The target is a DUF4440 domain-containing protein from Chloroflexota, or possibly one domain of it. Its binding site spans a helical patch, the neighbouring strands and their connecting loops.

The target sequence is: MNRRHSRQNATFWLARLNCDVAALVRLMADEAVQINSVGRVVSKAEVIASFDSSERHWDETHSNDFRVRVYDETTVVIGPWQARGVNTGQTFEYSARYLSVWIWRDGRWQMTVDQSTDIT

The starting design is an 86-residue, three-helix minibinder: DDEDEEEATRKKRLKALVYAIALRQALKMLKMMRSRGEEVDEEEMFEQLMKMVKKIYKSVAEDFDDDGDFELDLDELYEELRKVFQ

Computed backbone of the complex, before any changes:
């Protein structure tokens, strides 16, 4: 397959993903929970409901130190999350470490837990 | 032969894991760009996604008896993305 041709196809799919909350719904298990930075347990339905409510700007993200541990049909992912942005004219930096748990079910990996802890 | 089939199945699940994690990160990046009112730069997103996929795969490969060789298969990435839109 021509690399240039394959890249264009993947790019088109990524652009469609940008407009579709359904992608998040499919990545999350139905029983999934998110634990936010203040310790509250947030359900999948609540995560989906809040998907379009952000007003914060982010200029750059990177996550380049992943630690992935596979235990058969369960996987634990630990990674840093860093972002820089501008909020009301002021620059800011945000750092967090997150932990997510994934399970292999119904022929795909589904995220069952997602937690982040702010690094201050 | 049975080991070959088991190895192929394990590699498919490993690649699916790498792509799932990478897709989750791609969704975070896309949400951030939309909150800024910017259009998505698909070429930059693709390059960042490919870099993430390679790093995630290397991390996973350290836990398996794998020679560490990695060849990104864009058809497999495309099929995983298609599953998201069904």
């Amino acid at each position: 397959m021509n690399r240039r041709h394959s890249r264009q196809n993947a790019t088109f799919w990524l652009a469609r993903l940008n407009c579709d909350v359904a992608a998040l719904v499919r990545l999350m298990a139905d029983e999934a929970v998110q634990i936010n930075s203040v310790g509250r347990v947030v359900s999948k339905a609540e995560v989906i409901a809040s998907f379009d409510s952000s007003e914060r700007h982010w200029d750059e993200t990177h996550s380049n130190d992943f630690r992935v541990r596979v235990y058969d049909e369960t996987t634990v992912v630990i990674g840093p999350w860093q972002a820089r942005g501008v909020n009301t004219g002021q620059t800011f930096e945000y750092s967090a470490r997150y932990l997510s748990v994934w399970i292999w079910r119904d022929g795909r990996w589904q995220m069952t837990v997602d937690q982040s802890t702010d690094i201050t | 032969d049975d080991e070959d089939e088991e190895e192929a199945t394990r590699k498919k699940r490993l690649k699916a894991l790498v792509y799932a994690i990478a897709l989750r990160q791609a969704l975070k990046m896309l949400k951030m760009m939309r909150s800024r009112g910017e259009e998505v730069d698909e070429e930059e997103m693709f390059e960042q996604l490919m870099k993430m996929v390679k790093k995630i795969y290397k991390s996973v490969a350290e836990d398996f008896d794998d020679d560490g060789d990695f060849e990104l298969d864009l058809d497999e990435l495309y099929e995983e993305l298609r599953k998201v839109f069904q």

All structures and binding outcomes here are computed predictions, with no experiment behind them. Each trial makes replacements in the template, the best binder so far, and is judged against it. Residues belong to the binder unless assigned to the target.

In the first trial, Leu23Ile and Tyr78Lys seem to leave predicted complex formation unaffected. Ile23, in helix 1, rests against target Leu27. Lys78, in helix 3, gives up the tyrosine's contact with target Asn9 and hydrogen bond to target Trp13 but still lies against that tryptophan, so the bond looks dispensable.

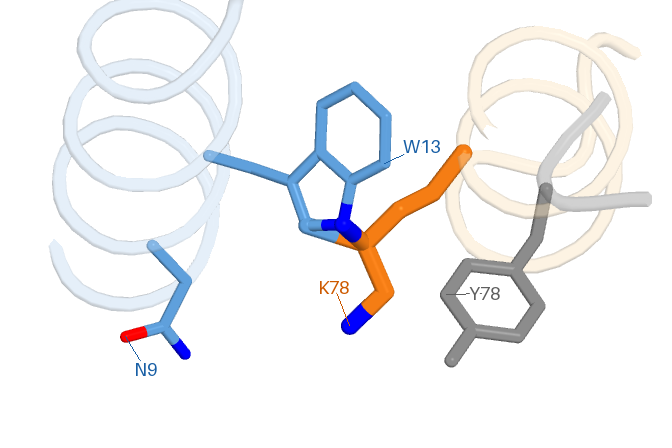
Tyr78Lys beside target Asn9 and Trp13, with the old side chain gray, the new one orange and target residues blue. Only one of the repeated predictions is pictured each time, with dashes for its possible hydrogen bonds; some don't hold up in repeat predictions, and the text doesn't count them.

Leu17Tyr with Arg82Tyr greatly weakens predicted binding. In the template, Leu17 of helix 1 sits against target Thr75 and Trp109, and Arg82 of helix 3 against target Trp13. The variant cannot be placed reliably, so its contacts offer no explanation.

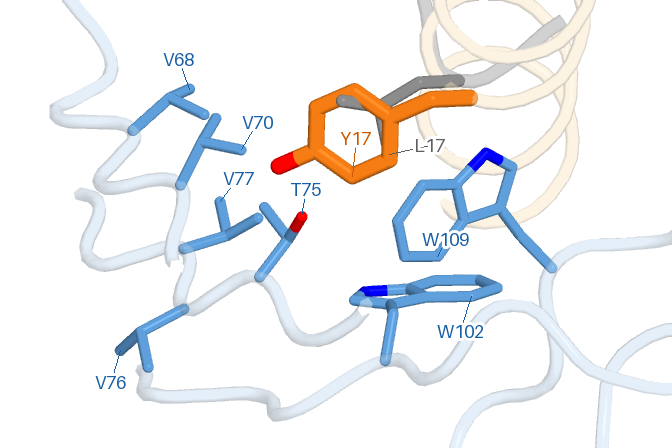
Leu17Tyr near target Thr75, Trp102 and Trp109.

Arg13Met and Arg82Ile may render the modelled binder less potent. Met13, in helix 1, keeps the arginine's contact with target Trp104 and backbone hydrogen bond to target Trp109. Ile82, however, only grazes target Trp13, and binder Phe85 loses that ring too. Poorer coverage of the tryptophan may contribute, as may the lost charge at position 13.

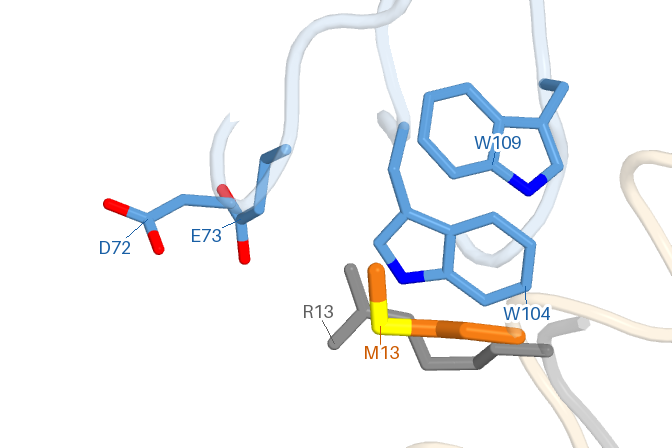
Arg13Met among target Asp72, Glu73, Trp104 and Trp109.

With Arg24Asn, Arg36Ala, Phe46Trp and Val84Gln, the binder is expected to stick about as before. Ala36 and Trp46 keep their predecessors' partners, while Gln84 loses a backbone hydrogen bond to target Arg26. Asn24, in helix 1, surrenders the salt bridge to target Asp114, but binder Lys28 takes it over, perhaps compensating.

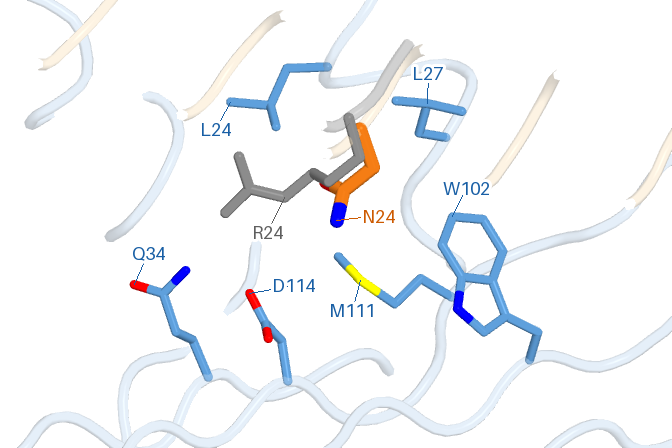
Arg24Asn with target Trp102, Met111 and Asp114.

Relative to the template, Leu23Lys and Ile56Gln seem to disfavor complex formation in the model. Gln56, in helix 2, still meets target Phe66, Lys23 loses the leucine's light touch on target Leu17 and Leu27, and the binder shifts. Polar groups probably suit these hydrophobic neighbours less well.

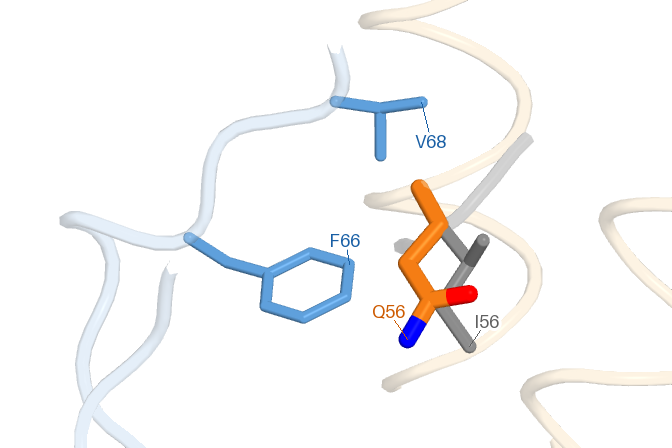
Ile56Gln beside target Phe66 and Val68.

Met45Glu and Ser59Gly, both in helix 2, improve predicted binding and enter the template. Neither new residue holds a steady contact, and the serine's hydrogen bonds to the backbone of target Phe66 and Val68 disappear. The benefit may be indirect: the binder resettles, bringing Ile21 onto target Phe66 and Met29 onto target Thr61.

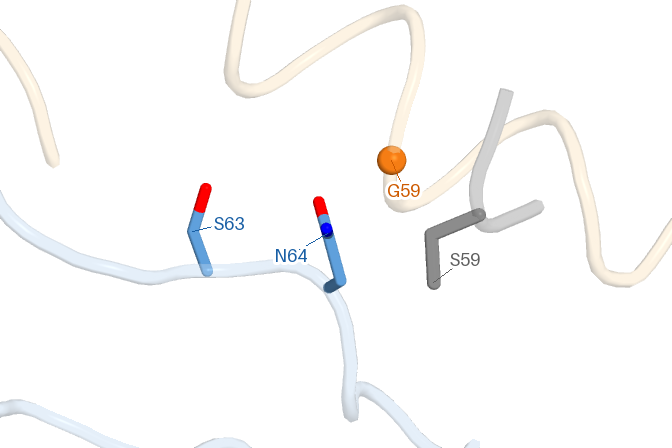
Ser59Gly near target Ser63 and Asn64, with the old binder superposed on the new pose.

Arg24Tyr and Met32Ala are predicted to make the binder far less potent. No dependable pose emerges. Tyrosine cannot reproduce the arginine's salt bridge to target Asp114, and alanine is probably too short to follow methionine onto target Trp58 and Trp81; either loss could matter.

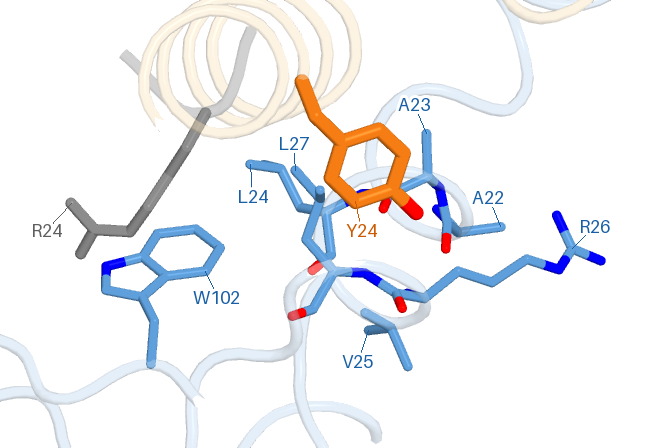
Arg24Tyr near target Leu24, Leu27 and Trp102, with the variant superposed on the earlier pose.

Met32Ile, Lys83Leu, Val84Phe and Phe85Glu make the modelled binder stick much less tightly. Phe85, at the end of helix 3, normally nestles among target Trp13, Arg16, Leu17 and Ala23; glutamate offers only a salt bridge to that arginine. Ile32 loses target Trp81, Leu83 loses a hydrogen bond to target Gly107, and the pose moves. The new charge pair apparently cannot repay all this.

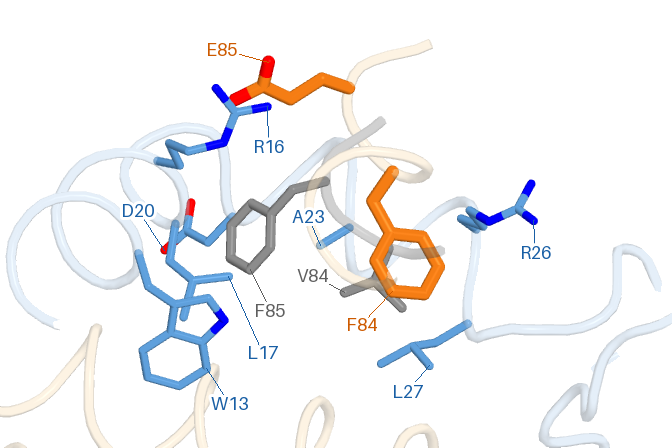
Val84Phe and Phe85Glu among target Trp13, Arg16, Ala23 and Arg26.

Arg82Met and Phe85Arg seem to strongly disfavor predicted complex formation. Both positions let go of target Trp13, neither finds another steady partner, and the binder shifts. An arginine at 85 is plausibly unwelcome on a hydrophobic patch flanked by target Arg16 and Arg26.

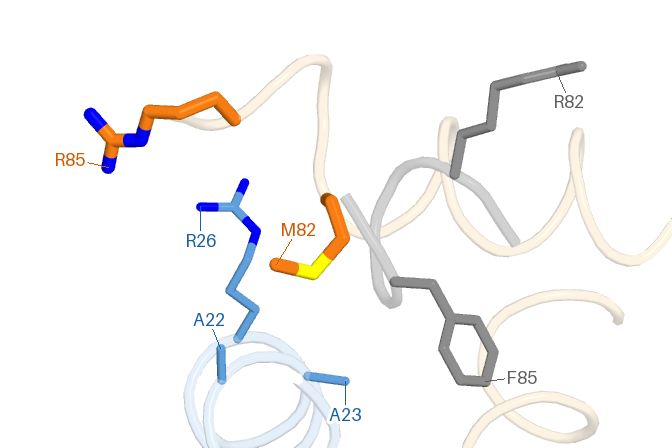
Phe85Arg and Arg82Met near target Ala23 and Arg26, with the old binder superposed on the new pose.

Arg13Tyr, Lys55Tyr, Phe85Met and Gln86Asn sharply weaken computed binding, leaving no trustworthy pose. Lys55 and Gln86 hardly engage the target in the template, so suspicion falls on losing Arg13's salt bridge to target Glu73 and Phe85's aromatic packing, though neither is tested alone.

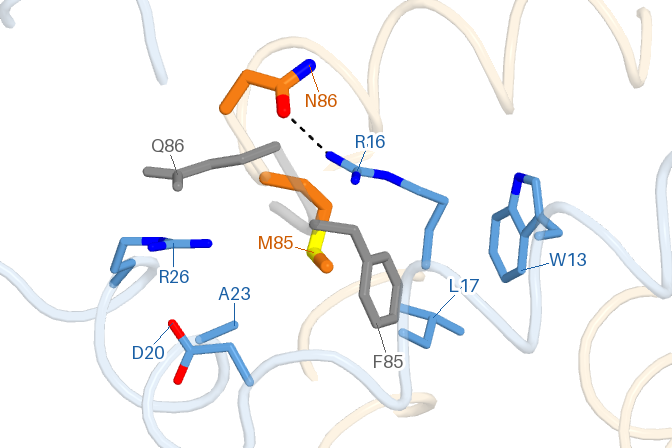
Phe85Met and Gln86Asn near target Trp13, Arg16, Leu17 and Arg26.

Phe46Met, Arg82Gln, Lys83Thr and Phe85Met may leave the binder far less potent, by prediction. Met46 preserves the phenylalanine's contacts in helix 2. But Gln82 and Met85 leave target Trp13, the methionine settling on target Ala23 and Arg26, and Thr83 drops the bond to target Gly107. The damage thus appears to lie in helix 3.

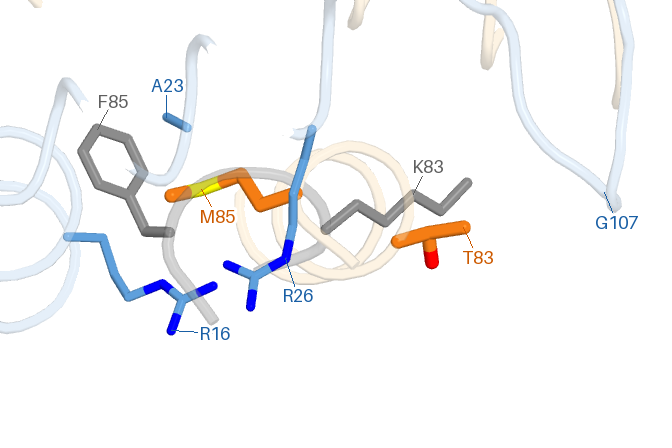
Phe85Met and Lys83Thr near target Ala23, Arg26 and Gly107, with the old binder superposed on the new pose.

Arg34Thr and Asp63Phe are expected to loosen the binder's grip greatly. Loop residue 34 trades a salt bridge with target Asp20 for contacts along target Glu55 to His57, and Phe63 settles on target Asp65 and Phe66. In the shifted pose, helix 2 loses target Ala10, Leu14 and Leu17, which may outweigh those gains.

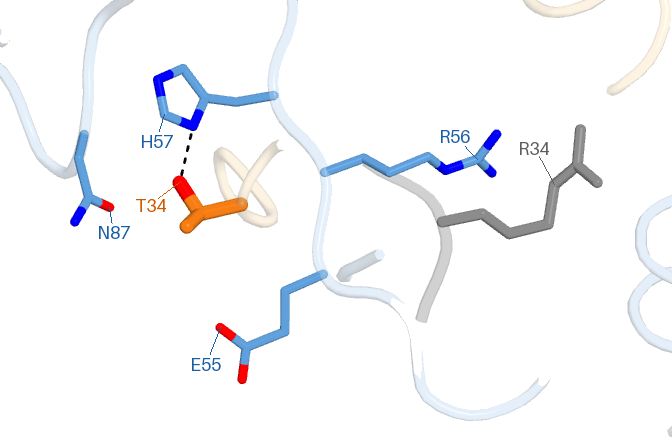
Arg34Thr by target Glu55, Arg56 and His57, with the old binder superposed on the new pose.

Leu17Phe, Met29Ser, Lys31Leu and Glu38Lys seem to favor modelled complex formation, and all four join the template. Phe17 keeps the leucine's partners, target Thr75, Trp102 and Trp109, and also reaches target Val68 and Val77. Ser29 turns packing on target Thr61 into a hydrogen bond, Leu31 extends from target Val21 to target Asp20 and Leu24, and Lys38 stays free. Fuller hydrophobic packing is a likely reason, though no single replacement can claim the gain.

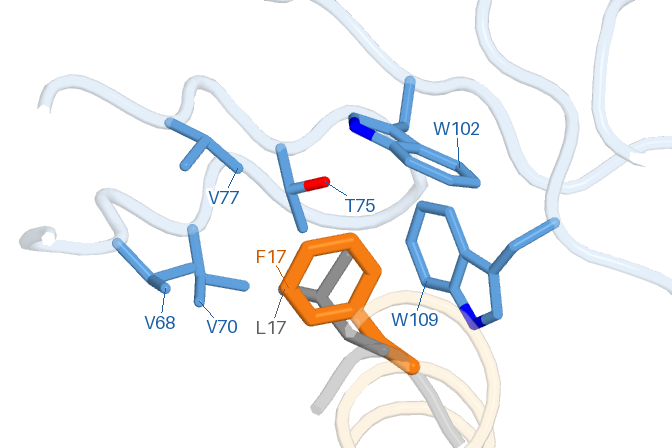
Leu17Phe among target Val68, Thr75, Val77, Trp102 and Trp109.

Leu27Met, Arg36Tyr, Arg82Met and Phe85His have essentially no effect on predicted binding. Met27 adds target Ala23, and Tyr36 leans on target Ser54 instead of hydrogen bonding to it. Positions 82 and 85 lose target Trp13, but His85 retains target Leu17 and Ala23 and bonds to the backbone of target Leu17 and Asn18, perhaps an even trade.

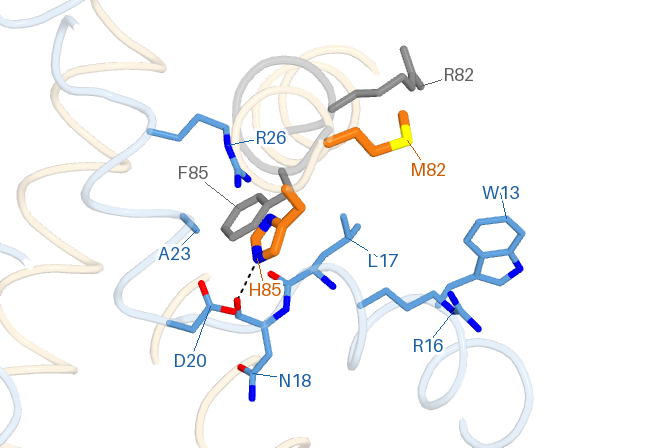
Phe85His and Arg82Met with target Trp13, Leu17, Asn18 and Ala23.

Leu31Ile and Phe85Asn may leave the modelled binder equally potent. Ile31 keeps the leucine's contacts and adds target Phe51. Asn85 covers less than the ring does, but stays on target Leu17 and bonds to the backbone of target Asn18, again suggesting that a hydrogen bond can offset lost packing here.

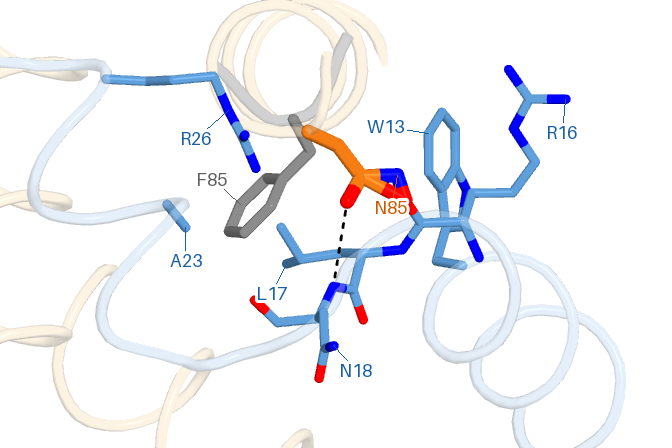
Phe85Asn near target Trp13, Leu17 and Asn18.

With Ser35Arg and Phe64Leu, the binder is predicted to hold about as tightly as before. Arg35 gives an idle loop position a hydrogen bond to target His57, while Leu64, in helix 2, keeps target Val68 but loses target Val70. The effects may be small or may cancel.

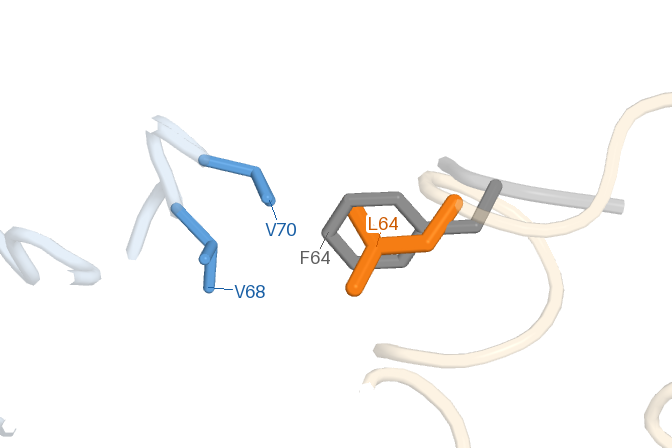
Phe64Leu beside target Val68 and Val70.

Lys28Gln and Arg36Ser seem to leave computed complex formation unchanged. Gln28 loses the lysine's contact with target Trp81 and only brushes target Leu24, and Ser36 drops the hydrogen bond to the backbone of target Ser54. These contacts appear expendable in this template.

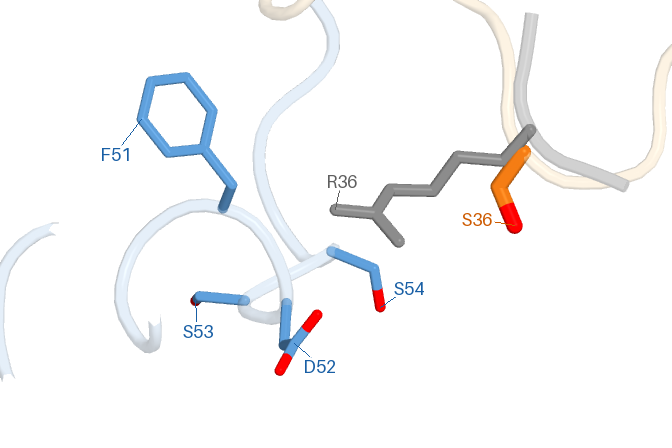
Arg36Ser near target Ser53 and Ser54.

Arg24Leu and Val84Ala severely weaken predicted binding, and the binder finds no reliable placement. Leucine cannot pair with target Asp114 as the arginine does, and alanine offers target Leu27 less surface than valine. Either could be responsible.

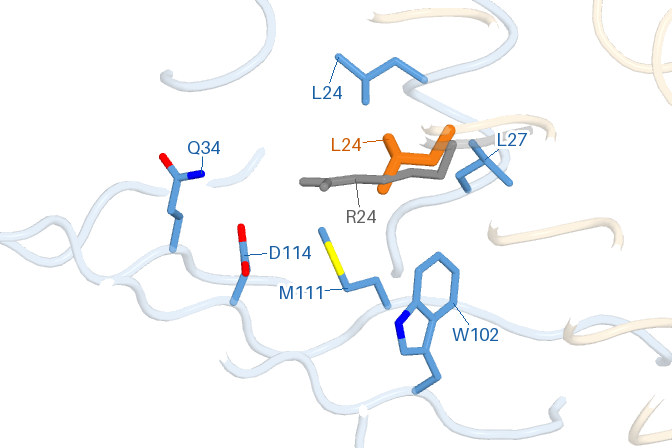
Arg24Leu near target Leu27, Trp102, Met111 and Asp114.

Phe64Ile and Val84Ala may render the binder much less potent in the model. Ile64 loses both target Val68 and Val70, perhaps because its branched shape reaches less far than phenylalanine or leucine. Ala84 moves from target Leu27 to target Ala23 and loses its backbone bond to target Arg26, while Lys83 releases target Gly107. The two effects cannot be separated.

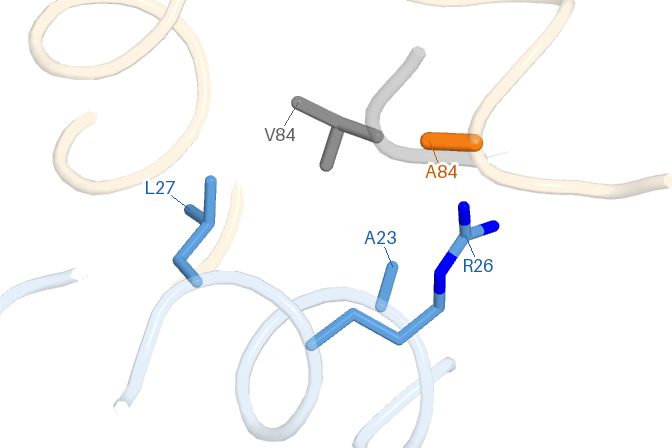
Val84Ala beside target Ala23, Arg26 and Leu27.

The best design comes from trial 13 and carries Leu17Phe, Met29Ser, Lys31Leu, Glu38Lys, Met45Glu and Ser59Gly. It is predicted to bind far better than the start, with a confidently modelled interface.

Its sequence is: DDEDEEEATRKKRLKAFVYAIALRQALKSLLMMRSRGKEVDEEEEFEQLMKMVKKIYKGVAEDFDDDGDFELDLDELYEELRKVFQ

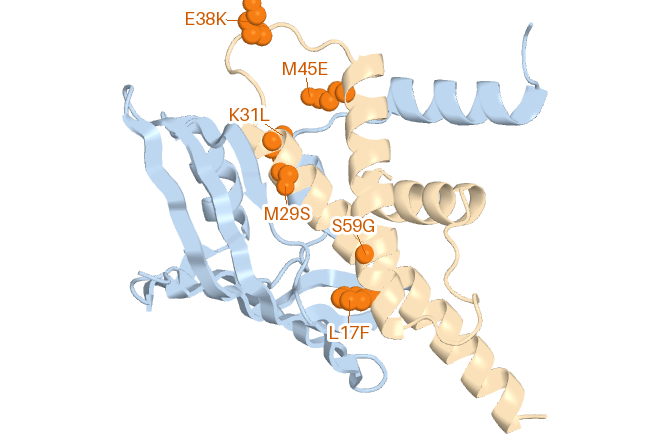
The final complex, with the target pale blue, the binder pale orange and side chains that differ from the start as orange spheres.

The predictions favor a binder that covers both the target's strands and its helical patch, although every lesson here comes from grouped replacements. On helix 1, they favor Phe17 against target Trp102 and Trp109, hydrophobic side chains at 21, 31 and 32, and a small hydrogen-bonding residue at 29. Alongside these, Arg13 pairs with target Asp72 and Glu73, and Arg24 with target Asp114; the only tolerated loss of Arg24 comes with Lys28 standing in. Helix 2 supplies a large hydrophobic residue at 46, glycine at 59 and phenylalanine or leucine at 64. Helix 3 covers target Trp13, with valine at 84 and, at 85, either phenylalanine or a histidine or asparagine that bonds to the target backbone.

Position 36 is forgiving. The replacements to be wary of, all seen only in poorer predicted binders, include tyrosine at 17, methionine or tyrosine at 13, tyrosine or leucine at 24, isoleucine at 64, alanine at 84, and glutamate, arginine or methionine at 85.